An aspartate on a helix is the most distinctive feature of this binding site: it offers a negative charge beside surfaces that are largely greasy. The target is a dinitrogenase iron-molybdenum cofactor biosynthesis domain-containing protein from Propionibacteriaceae, and the binder is a nanobody, a single antibody domain that makes contact mainly through three loops, CDR1 to CDR3. Structures and outcomes here are all computed; none has been measured.

Target sequence: MDRRAGMGAMKLTVPIDEDGQVDSRFGRAARMAVGTVTDGGQLADWQVYDVGWDVLHDQSAHGQHHARVVRFLKDNEIDRVVFVQAGQSMLHTIDKMGLLLVQAPVMDAKDAILQAAALQEG

Starting nanobody: EVQLVESGGGLVQPGGSLRLSCVGSGRAFFLPFMGWYRQAPGQEPEFLARIDLVGRANYADSVKGRFTISRDLAKSTVYLQMDYLKPEDTAVYYCNAADRGGRFAAWGQGTQVTVSS

In silico complex, binder last:
Amino acid sequence: MDRRAGMGAMKLTVPIDEDGQVDSRFGRAARMAVGTVTDGGQLADWQVYDVGWDVLHDQSAHGQHHARVVRFLKDNEIDRVVFVQAGQSMLHTIDKMGLLLVQAPVMDAKDAILQAAALQEG
Amino acid sequence: EVQLVESGGGLVQPGGSLRLSCVGSGRAFFLPFMGWYRQAPGQEPEFLARIDLVGRANYADSVKGRFTISRDLAKSTVYLQMDYLKPEDTAVYYCNAADRGGRFAAWGQGTQVTVSS
């Protein structure tokens, strides 16, 4: 089992555009990437999900959108969330889940994930 | 490639107020903590305040209740509101960005604050 016990692996998520760059629209991205990074800094897994938040966000109440994001993060067992911009209420929601928030510029999404994984928690 | 630029320093009378700003650019985006330090001539640098991405702040006892740190993520800017200033607050004030473990830190060039009659 490639993620058994979570030993030596970290899961990070980032909104991603079709060119593989970080999408600046955290809660409104069409696609989310999930990367698994080992303790040695190796990208061991990379999956991209078509979440459609760009459409769903415009059709949803504020609380429905937050619940949708929370479900995605929980279902994928995310440890760290990489973003360019996000609303303050969304940031507080993610923080209350115990997840680490990492702000990044628009850049290559795999590189952003690797840099975010290298950050020390203490 | 992490650049921090402080502003807002100057001369103020005892009891007065100043607001310092620090604009970050480059790889400062990845650093979860931003904070403020100061150094007076002939003294060791002094930690003042630190803030994370969600607005949780920590203060040194020497400034608690008089100084307030805040952050605007959209502007990549951190602020230090300084109230009830005293002559002993005279120093060069530095903005700092750091990782959680303190292993990487970037510093600004500093801004002078002088509290004098």

Numbering runs sequentially along each chain. The aspartate is target Asp95, and binder Arg56 in CDR2 forms a salt bridge with it. Beside it, CDR2 residues Leu53 and Val54 pack on target Leu101 and Leu91. In CDR1, Phe29 and Phe30 cover a loop around target Ala104 and Pro105. In CDR3, Arg100 and Arg103 meet the target's tail near Gln120. Each round below changes the working design, which is the best version so far.

### Round 1: F29S and R56Y

What happens when a CDR1 aromatic becomes serine and the CDR2 arginine becomes tyrosine? The predicted effect is negative, and the working design stays as it is. Phe29 packs on target Gln103, Ala104 and Pro105, while Arg56 holds the salt bridge with Asp95. Neither replacement is placed with confidence by the model. Serine is probably too small to cover the surface that the phenylalanine ring covers, though the round cannot separate the two changes.

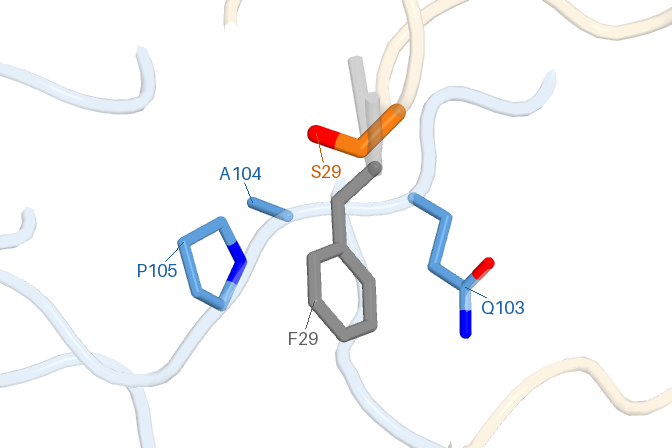
F29S beside target Gln103, Ala104 and Pro105, with the old side chain in gray, the new one in orange and the target's residues in blue. Dashes in these pictures mark polar contacts in a single prediction; a bond that most other predictions lack is treated as absent in the text.

### Round 2: L31F, D99R and R100G

Can CDR1 take a larger residue at position 31 while CDR3 gains one arginine and loses another? The modelled interface deteriorates, so the working design is kept. Leu31 has no steady contact to lose, and Asp99 only grazes target Gln120. Arg100 does more: its backbone hydrogen-bonds with the backbone of Gln120, and it packs on target Glu121 and Gly122. None of the three new residues has a reliable position. One likely cost is that glycine has no side chain with which to pack on Glu121.

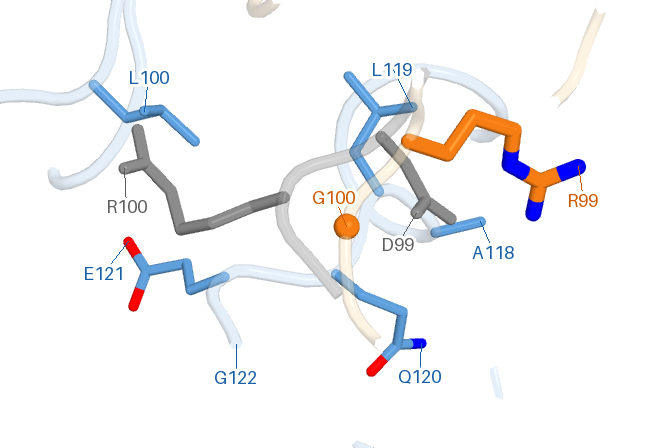
D99R and R100G, laid onto the earlier design's pose, near target Leu100, Ala118, Leu119, Gln120, Glu121 and Gly122.

### Round 3: F29G, R100G and G101L

What if glycine replaces both Phe29 and Arg100, while the neighbouring Gly101 becomes leucine? This combination is predicted to destabilize the complex, and it is not carried forward. Phe29 again starts on target Gln103, Ala104 and Pro105, and Arg100 on the Gln120 to Gly122 stretch; Gly101 makes only slight contact there. The model is unsure where all three replacements sit. Glycine at position 29 leaves nothing to cover Pro105, which may explain part of the loss.

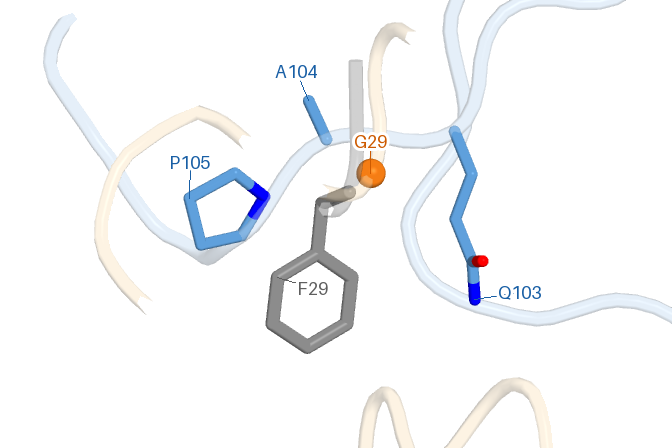
F29G beside target Gln103, Ala104 and Pro105.

### Round 4: R56T, D99F and G101S

Does the design tolerate threonine in place of the CDR2 arginine, with phenylalanine and serine entering CDR3? The predicted effect is negative, and the working design does not move. Arg56 starts in its salt bridge with target Asp95, whereas Asp99 and Gly101 have only marginal contact around Gln120. No new contact can be trusted at any of the three positions. Threonine carries no charge, so it cannot replace the salt bridge; that is a plausible contributor, not an isolated cause.

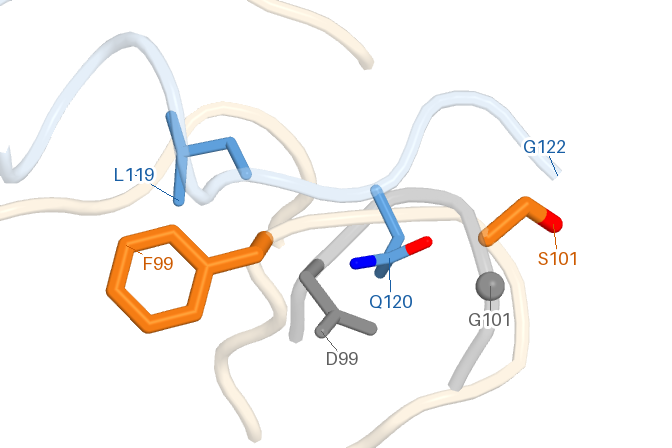
D99F and G101S, laid onto the earlier design's pose, near target Leu119, Gln120 and Gly122.

### Round 5: F30L and L53S

How does the site respond when Phe30 in CDR1 becomes leucine and Leu53 in CDR2 becomes serine? The modelled interface deteriorates by a large margin, and both changes are dropped. Phe30 packs on target Ala104, Pro105, Met107 and Gln115; Leu53 packs on target Leu101. Neither successor settles into a dependable position. A polar serine is a poor match for the greasy Leu101, which may be part of the problem.

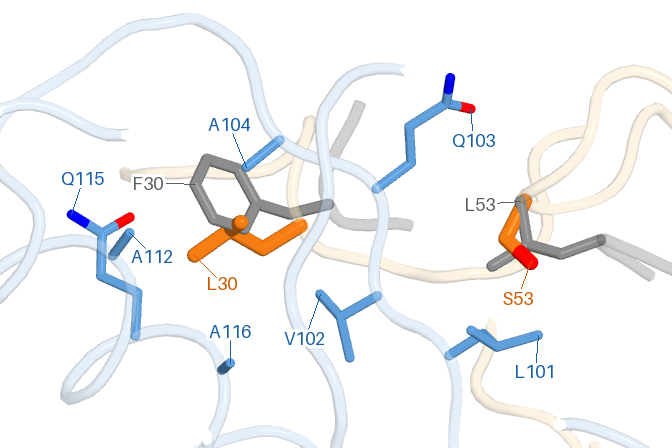
F30L and L53S near target Leu101, Val102, Gln103, Ala104, Ala112, Gln115 and Ala116.

### Round 6: L53I and R100P

What does a subtler CDR2 change do, isoleucine for leucine, when CDR3 also trades Arg100 for proline? The pair is predicted to stabilize the complex, and strongly; both changes enter the working design. Ile53 keeps the contact with target Leu101 and adds Phe83. Pro100 gives up the backbone hydrogen bond with Gln120 but packs on target Leu100 and Glu121. Proline's stiffness may help hold CDR3 in a suitable shape, although the gain belongs to the pair. In this new working design, Phe30 also reaches target Val102 and Ala112, Gly101 now shares a backbone hydrogen bond with Gln120, and Arg103 no longer has a steady contact.

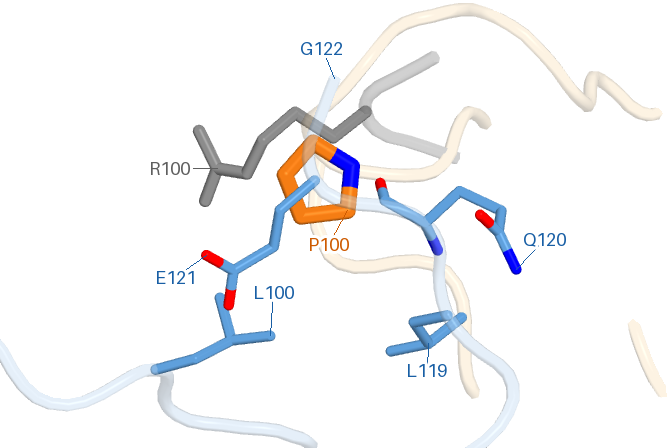
R100P near target Leu100, Leu119, Gln120, Glu121 and Gly122.

### Round 7: F30Y, P32F and G101L

Can Phe30 accept a hydroxyl group while Pro32 becomes phenylalanine and Gly101 becomes leucine? The predicted effect is strongly negative, leaving the working design unchanged. Phe30 has the broadest contact of the three, spanning target Val102, Ala104, Pro105, Met107, Ala112 and Gln115. Pro32 merely brushes Leu100, Leu101 and Leu119, and Gly101 contributes its backbone bond with Gln120. The model gives no trustworthy placement for any replacement. Tyrosine's polar hydroxyl may sit badly among those mostly nonpolar neighbours, but three changes are mixed here.

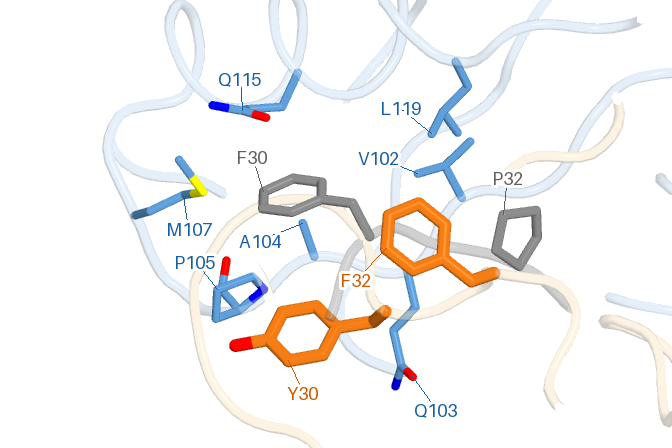
F30Y and P32F, laid onto the earlier design's pose, near target Val102, Gln103, Ala104, Pro105, Met107, Gln115 and Leu119.

### Round 8: F30Y and P100L

What if tyrosine at position 30 is paired with leucine in place of Pro100? The modelled interface again deteriorates greatly, and the working design stands. Phe30 starts with its wide nonpolar contact, and Pro100 packs on target Leu100 and Glu121. After the changes, neither side chain can be located reliably. Leucine is greasy like proline but more flexible, so lost stiffness in CDR3 is one possible reason.

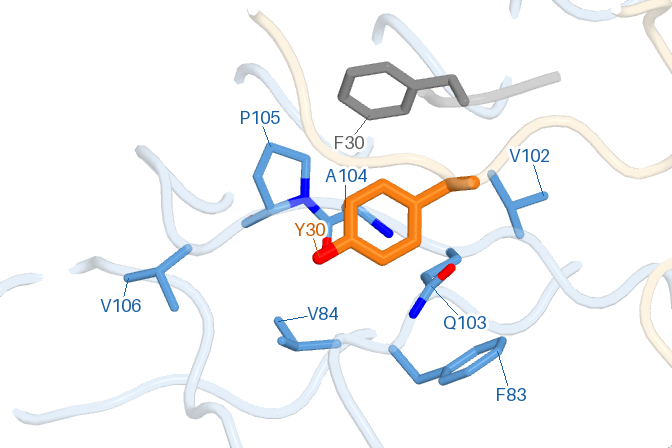
F30Y, laid onto the earlier design's pose, near target Phe83, Val84, Val102, Gln103, Ala104, Pro105 and Val106.

### Round 9: F29L and G101E

Is leucine an adequate stand-in for Phe29, with glutamate replacing Gly101 in CDR3? The two together are predicted to destabilize the complex, so neither is kept. Leu29 holds on to target Pro105 but loses Gln103 and Ala104. Glu101 keeps the backbone bond with Gln120 and adds packing on Gln120, Glu121 and Gly122, so extra contact does not guarantee a better prediction. Leucine lacks the broad ring of phenylalanine, which fits its reduced coverage.

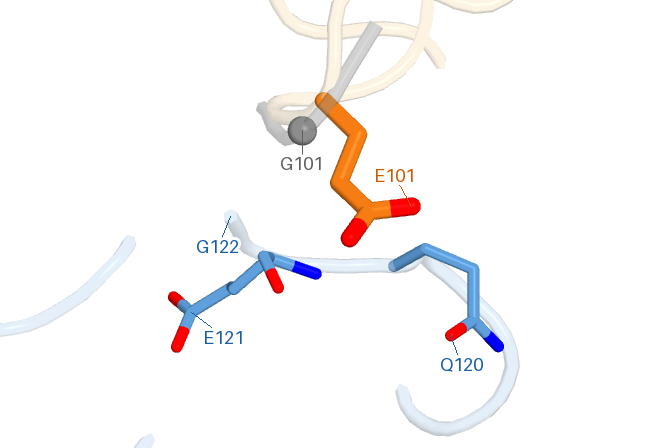
G101E near target Gln120, Glu121 and Gly122.

### Round 10: V54H and R103F

How does CDR2 fare with histidine in place of Val54, while Arg103 in CDR3 becomes phenylalanine? The predicted effect is negative and large; the working design remains. Val54 packs on target Leu91 and Asp95, and its backbone hydrogen-bonds to Gln88. Arg103 has no steady contact at this stage. Both new side chains lack a confident position. Histidine is larger and more polar than valine, and may not suit the space beside Leu91.

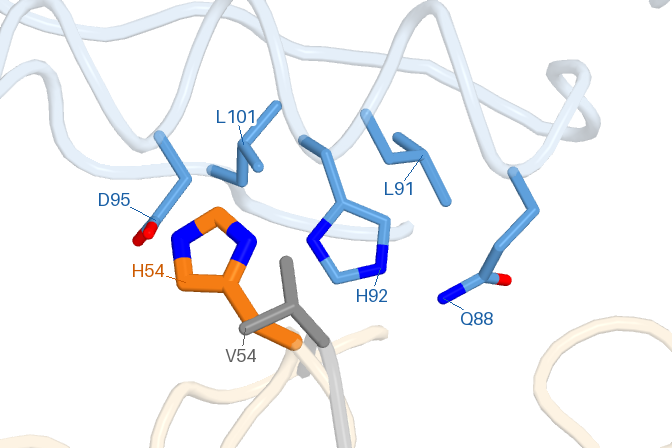
V54H, laid onto the earlier design's pose, near target Gln88, Leu91, His92, Asp95 and Leu101.

### Round 11: R27L, F30N and I53P

What follows when Phe30 becomes asparagine, Ile53 becomes proline and Arg27 becomes leucine? The modelled interface deteriorates sharply, and all three are discarded. Arg27 only skims target Gln115, but Phe30 has its wide contact and Ile53 packs on target Phe83 and Leu101. None of these contacts is confidently rebuilt. Asparagine is small and polar, a poor replacement for a greasy ring, though the changes at 53 and 27 may matter too.

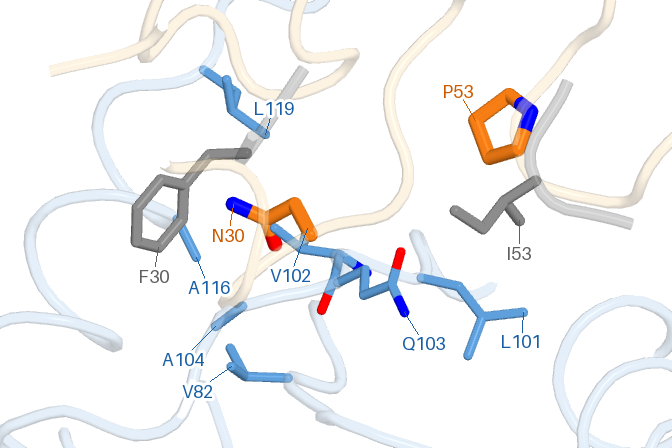
F30N and I53P, laid onto the earlier design's pose, near target Val82, Leu101, Val102, Gln103, Ala104, Ala116 and Leu119.

### Round 12: F30M and P100H

Could a long, flexible methionine do the work of Phe30, with histidine taking over from Pro100? This pair is predicted to destabilize the complex, and the working design is retained. Met30 keeps target Val102, Ala104 and Gln115, gains Ala116 and a backbone hydrogen bond with Gln103, but loses Pro105, Met107 and Ala112. The side chain of His100 hydrogen-bonds to the backbone of Glu121 and packs on Glu121 and Gly122, while contact with Leu100 disappears. Methionine is greasy but not aromatic, so the missing ring may outweigh the new bonds.

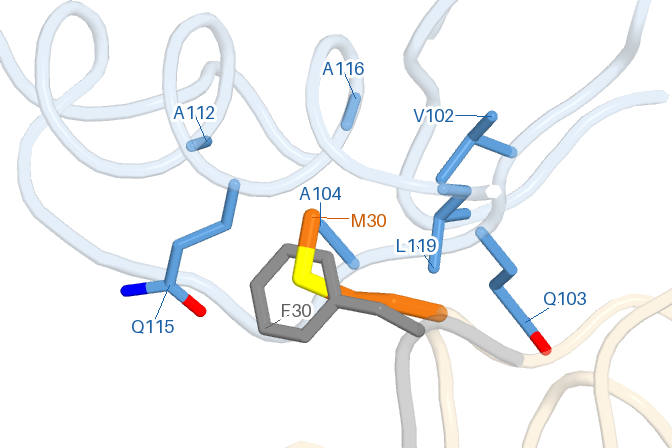
F30M near target Val102, Gln103, Ala104, Ala112, Gln115, Ala116 and Leu119.

### Round 13: F30I and L31N

What if Phe30 becomes a branched isoleucine and its neighbour Leu31 becomes asparagine? The predicted effect is strongly negative, and the working design is untouched. Phe30 gives up its broad contact, whereas Leu31 has only a faint one with target Leu119. Neither replacement is modelled with confidence. Isoleucine is nonpolar but smaller than phenylalanine, and probably covers less of the surface.

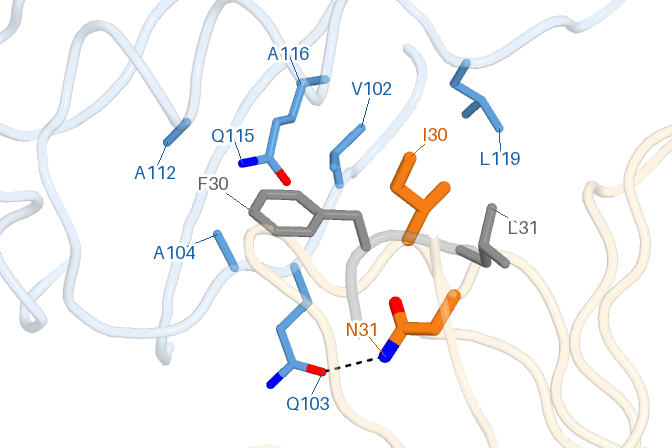
F30I and L31N near target Val102, Gln103, Ala104, Ala112, Gln115, Ala116 and Leu119.

### Round 14: F30Y and I53V

Does tyrosine at position 30 do better alongside a gentle trim of Ile53 to valine? The modelled interface deteriorates, and the working design carries on without them. Here the new contacts are visible: Tyr30 keeps target Ala104, Pro105, Met107 and Gln115 but loses Val102 and Ala112, while Val53 keeps Phe83 and loses Leu101. Valine is one carbon shorter than isoleucine, which may account for its lost contact.

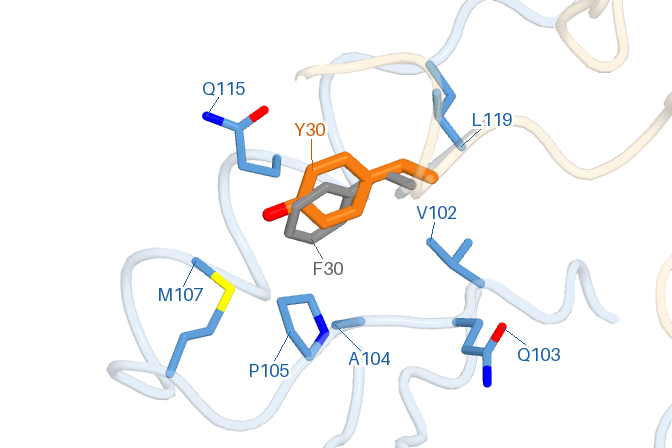
F30Y near target Val102, Gln103, Ala104, Pro105, Met107, Gln115 and Leu119.

### Round 15: F30L, V54I and G101D

What happens if leucine replaces Phe30, isoleucine replaces Val54 and aspartate replaces Gly101? Together they are predicted to destabilize the complex greatly, so the working design holds. The starting contacts are Phe30's wide patch, Val54's packing on target Leu91 and Asp95, and Gly101's backbone bond with Gln120. No replacement has a clear position, and the contacts do not show which change costs most.

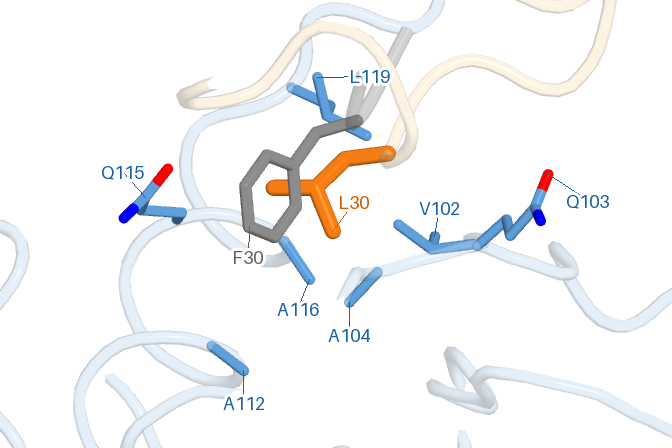
F30L near target Val102, Gln103, Ala104, Ala112, Gln115, Ala116 and Leu119.

### Round 16: F30I and V54S

Can isoleucine at position 30 succeed when serine replaces Val54? The predicted effect is negative, again by a wide margin, and neither change is adopted. Phe30's broad contact and Val54's packing on target Leu91 and Asp95 are both left without a confident substitute. Serine is smaller and more polar than valine, so it is likely to pack less well against Leu91.

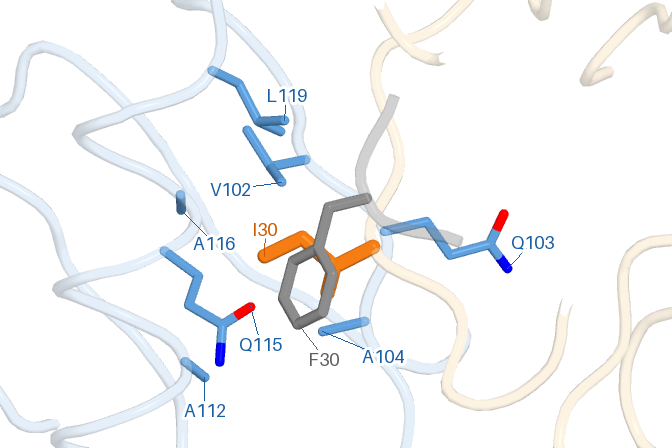
F30I near target Val102, Gln103, Ala104, Ala112, Gln115, Ala116 and Leu119.

### Round 17: F29Y, R103H and F104L

What if Phe29 becomes tyrosine while CDR3 takes histidine for Arg103 and leucine for Phe104? The modelled interface improves, and all three changes join the working design. Tyr29 keeps the contacts with target Gln103, Ala104 and Pro105. His103 packs on Gln120, and its side chain hydrogen-bonds to the backbone of Gly122. Leu104 packs on target Leu119, as does the unchanged Pro32. The added contacts near the target's tail plausibly help, but no variant separates the three.

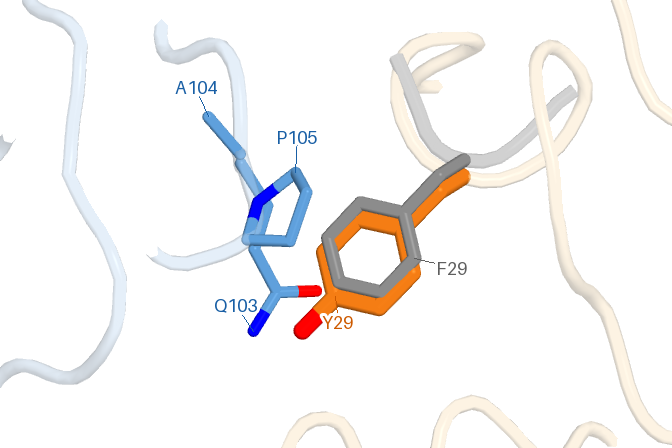
F29Y beside target Gln103, Ala104 and Pro105.

### The resulting design

The version from this last round is the best overall, and its predicted gain over the starting nanobody is large. Confidence in the modelled interface is only moderate.

Final nanobody: EVQLVESGGGLVQPGGSLRLSCVGSGRAYFLPFMGWYRQAPGQEPEFLARIDIVGRANYADSVKGRFTISRDLAKSTVYLQMDYLKPEDTAVYYCNAADPGGHLAAWGQGTQVTVSS

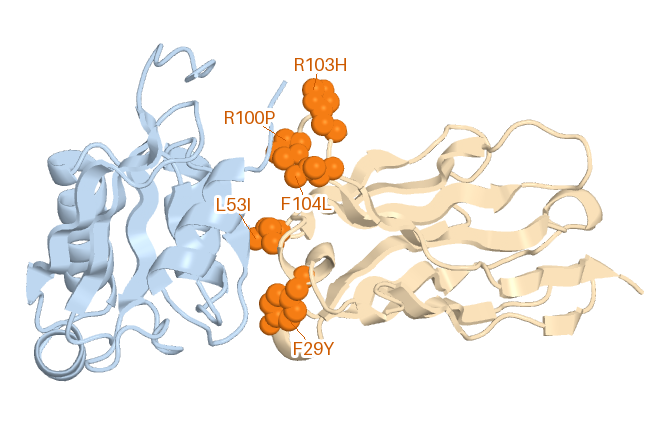
The whole final complex, with the target in pale blue, the binder in pale orange and the side chains that differ from the start as orange spheres.

### What this target wants from a binder

The predictions favor an aromatic residue at binder position 29, against target Gln103, Ala104 and Pro105: phenylalanine and tyrosine both keep that contact, while serine, glycine and leucine appear only in losing combinations. Position 30 favors phenylalanine itself. Tyrosine, leucine, isoleucine, methionine and asparagine all accompany losses there, though never alone.

In CDR2, the predictions favor a greasy, branched side chain at 53, with isoleucine reaching target Phe83 and Leu101, and valine at 54 beside Leu91. Arginine at 56 is worth keeping for its salt bridge with Asp95; both uncharged replacements come with losses.

In CDR3, proline at 100 is favored over glycine, leucine or histidine, and glycine at 101 over every replacement tried. Histidine at 103 and leucine at 104 look useful near target Leu119 to Gly122, on the evidence of one combined round. The main things to avoid are small or polar residues where the greasy contacts lie, and loss of the charge facing Asp95. Because every round mixes changes, these are preferences to test singly, not settled rules.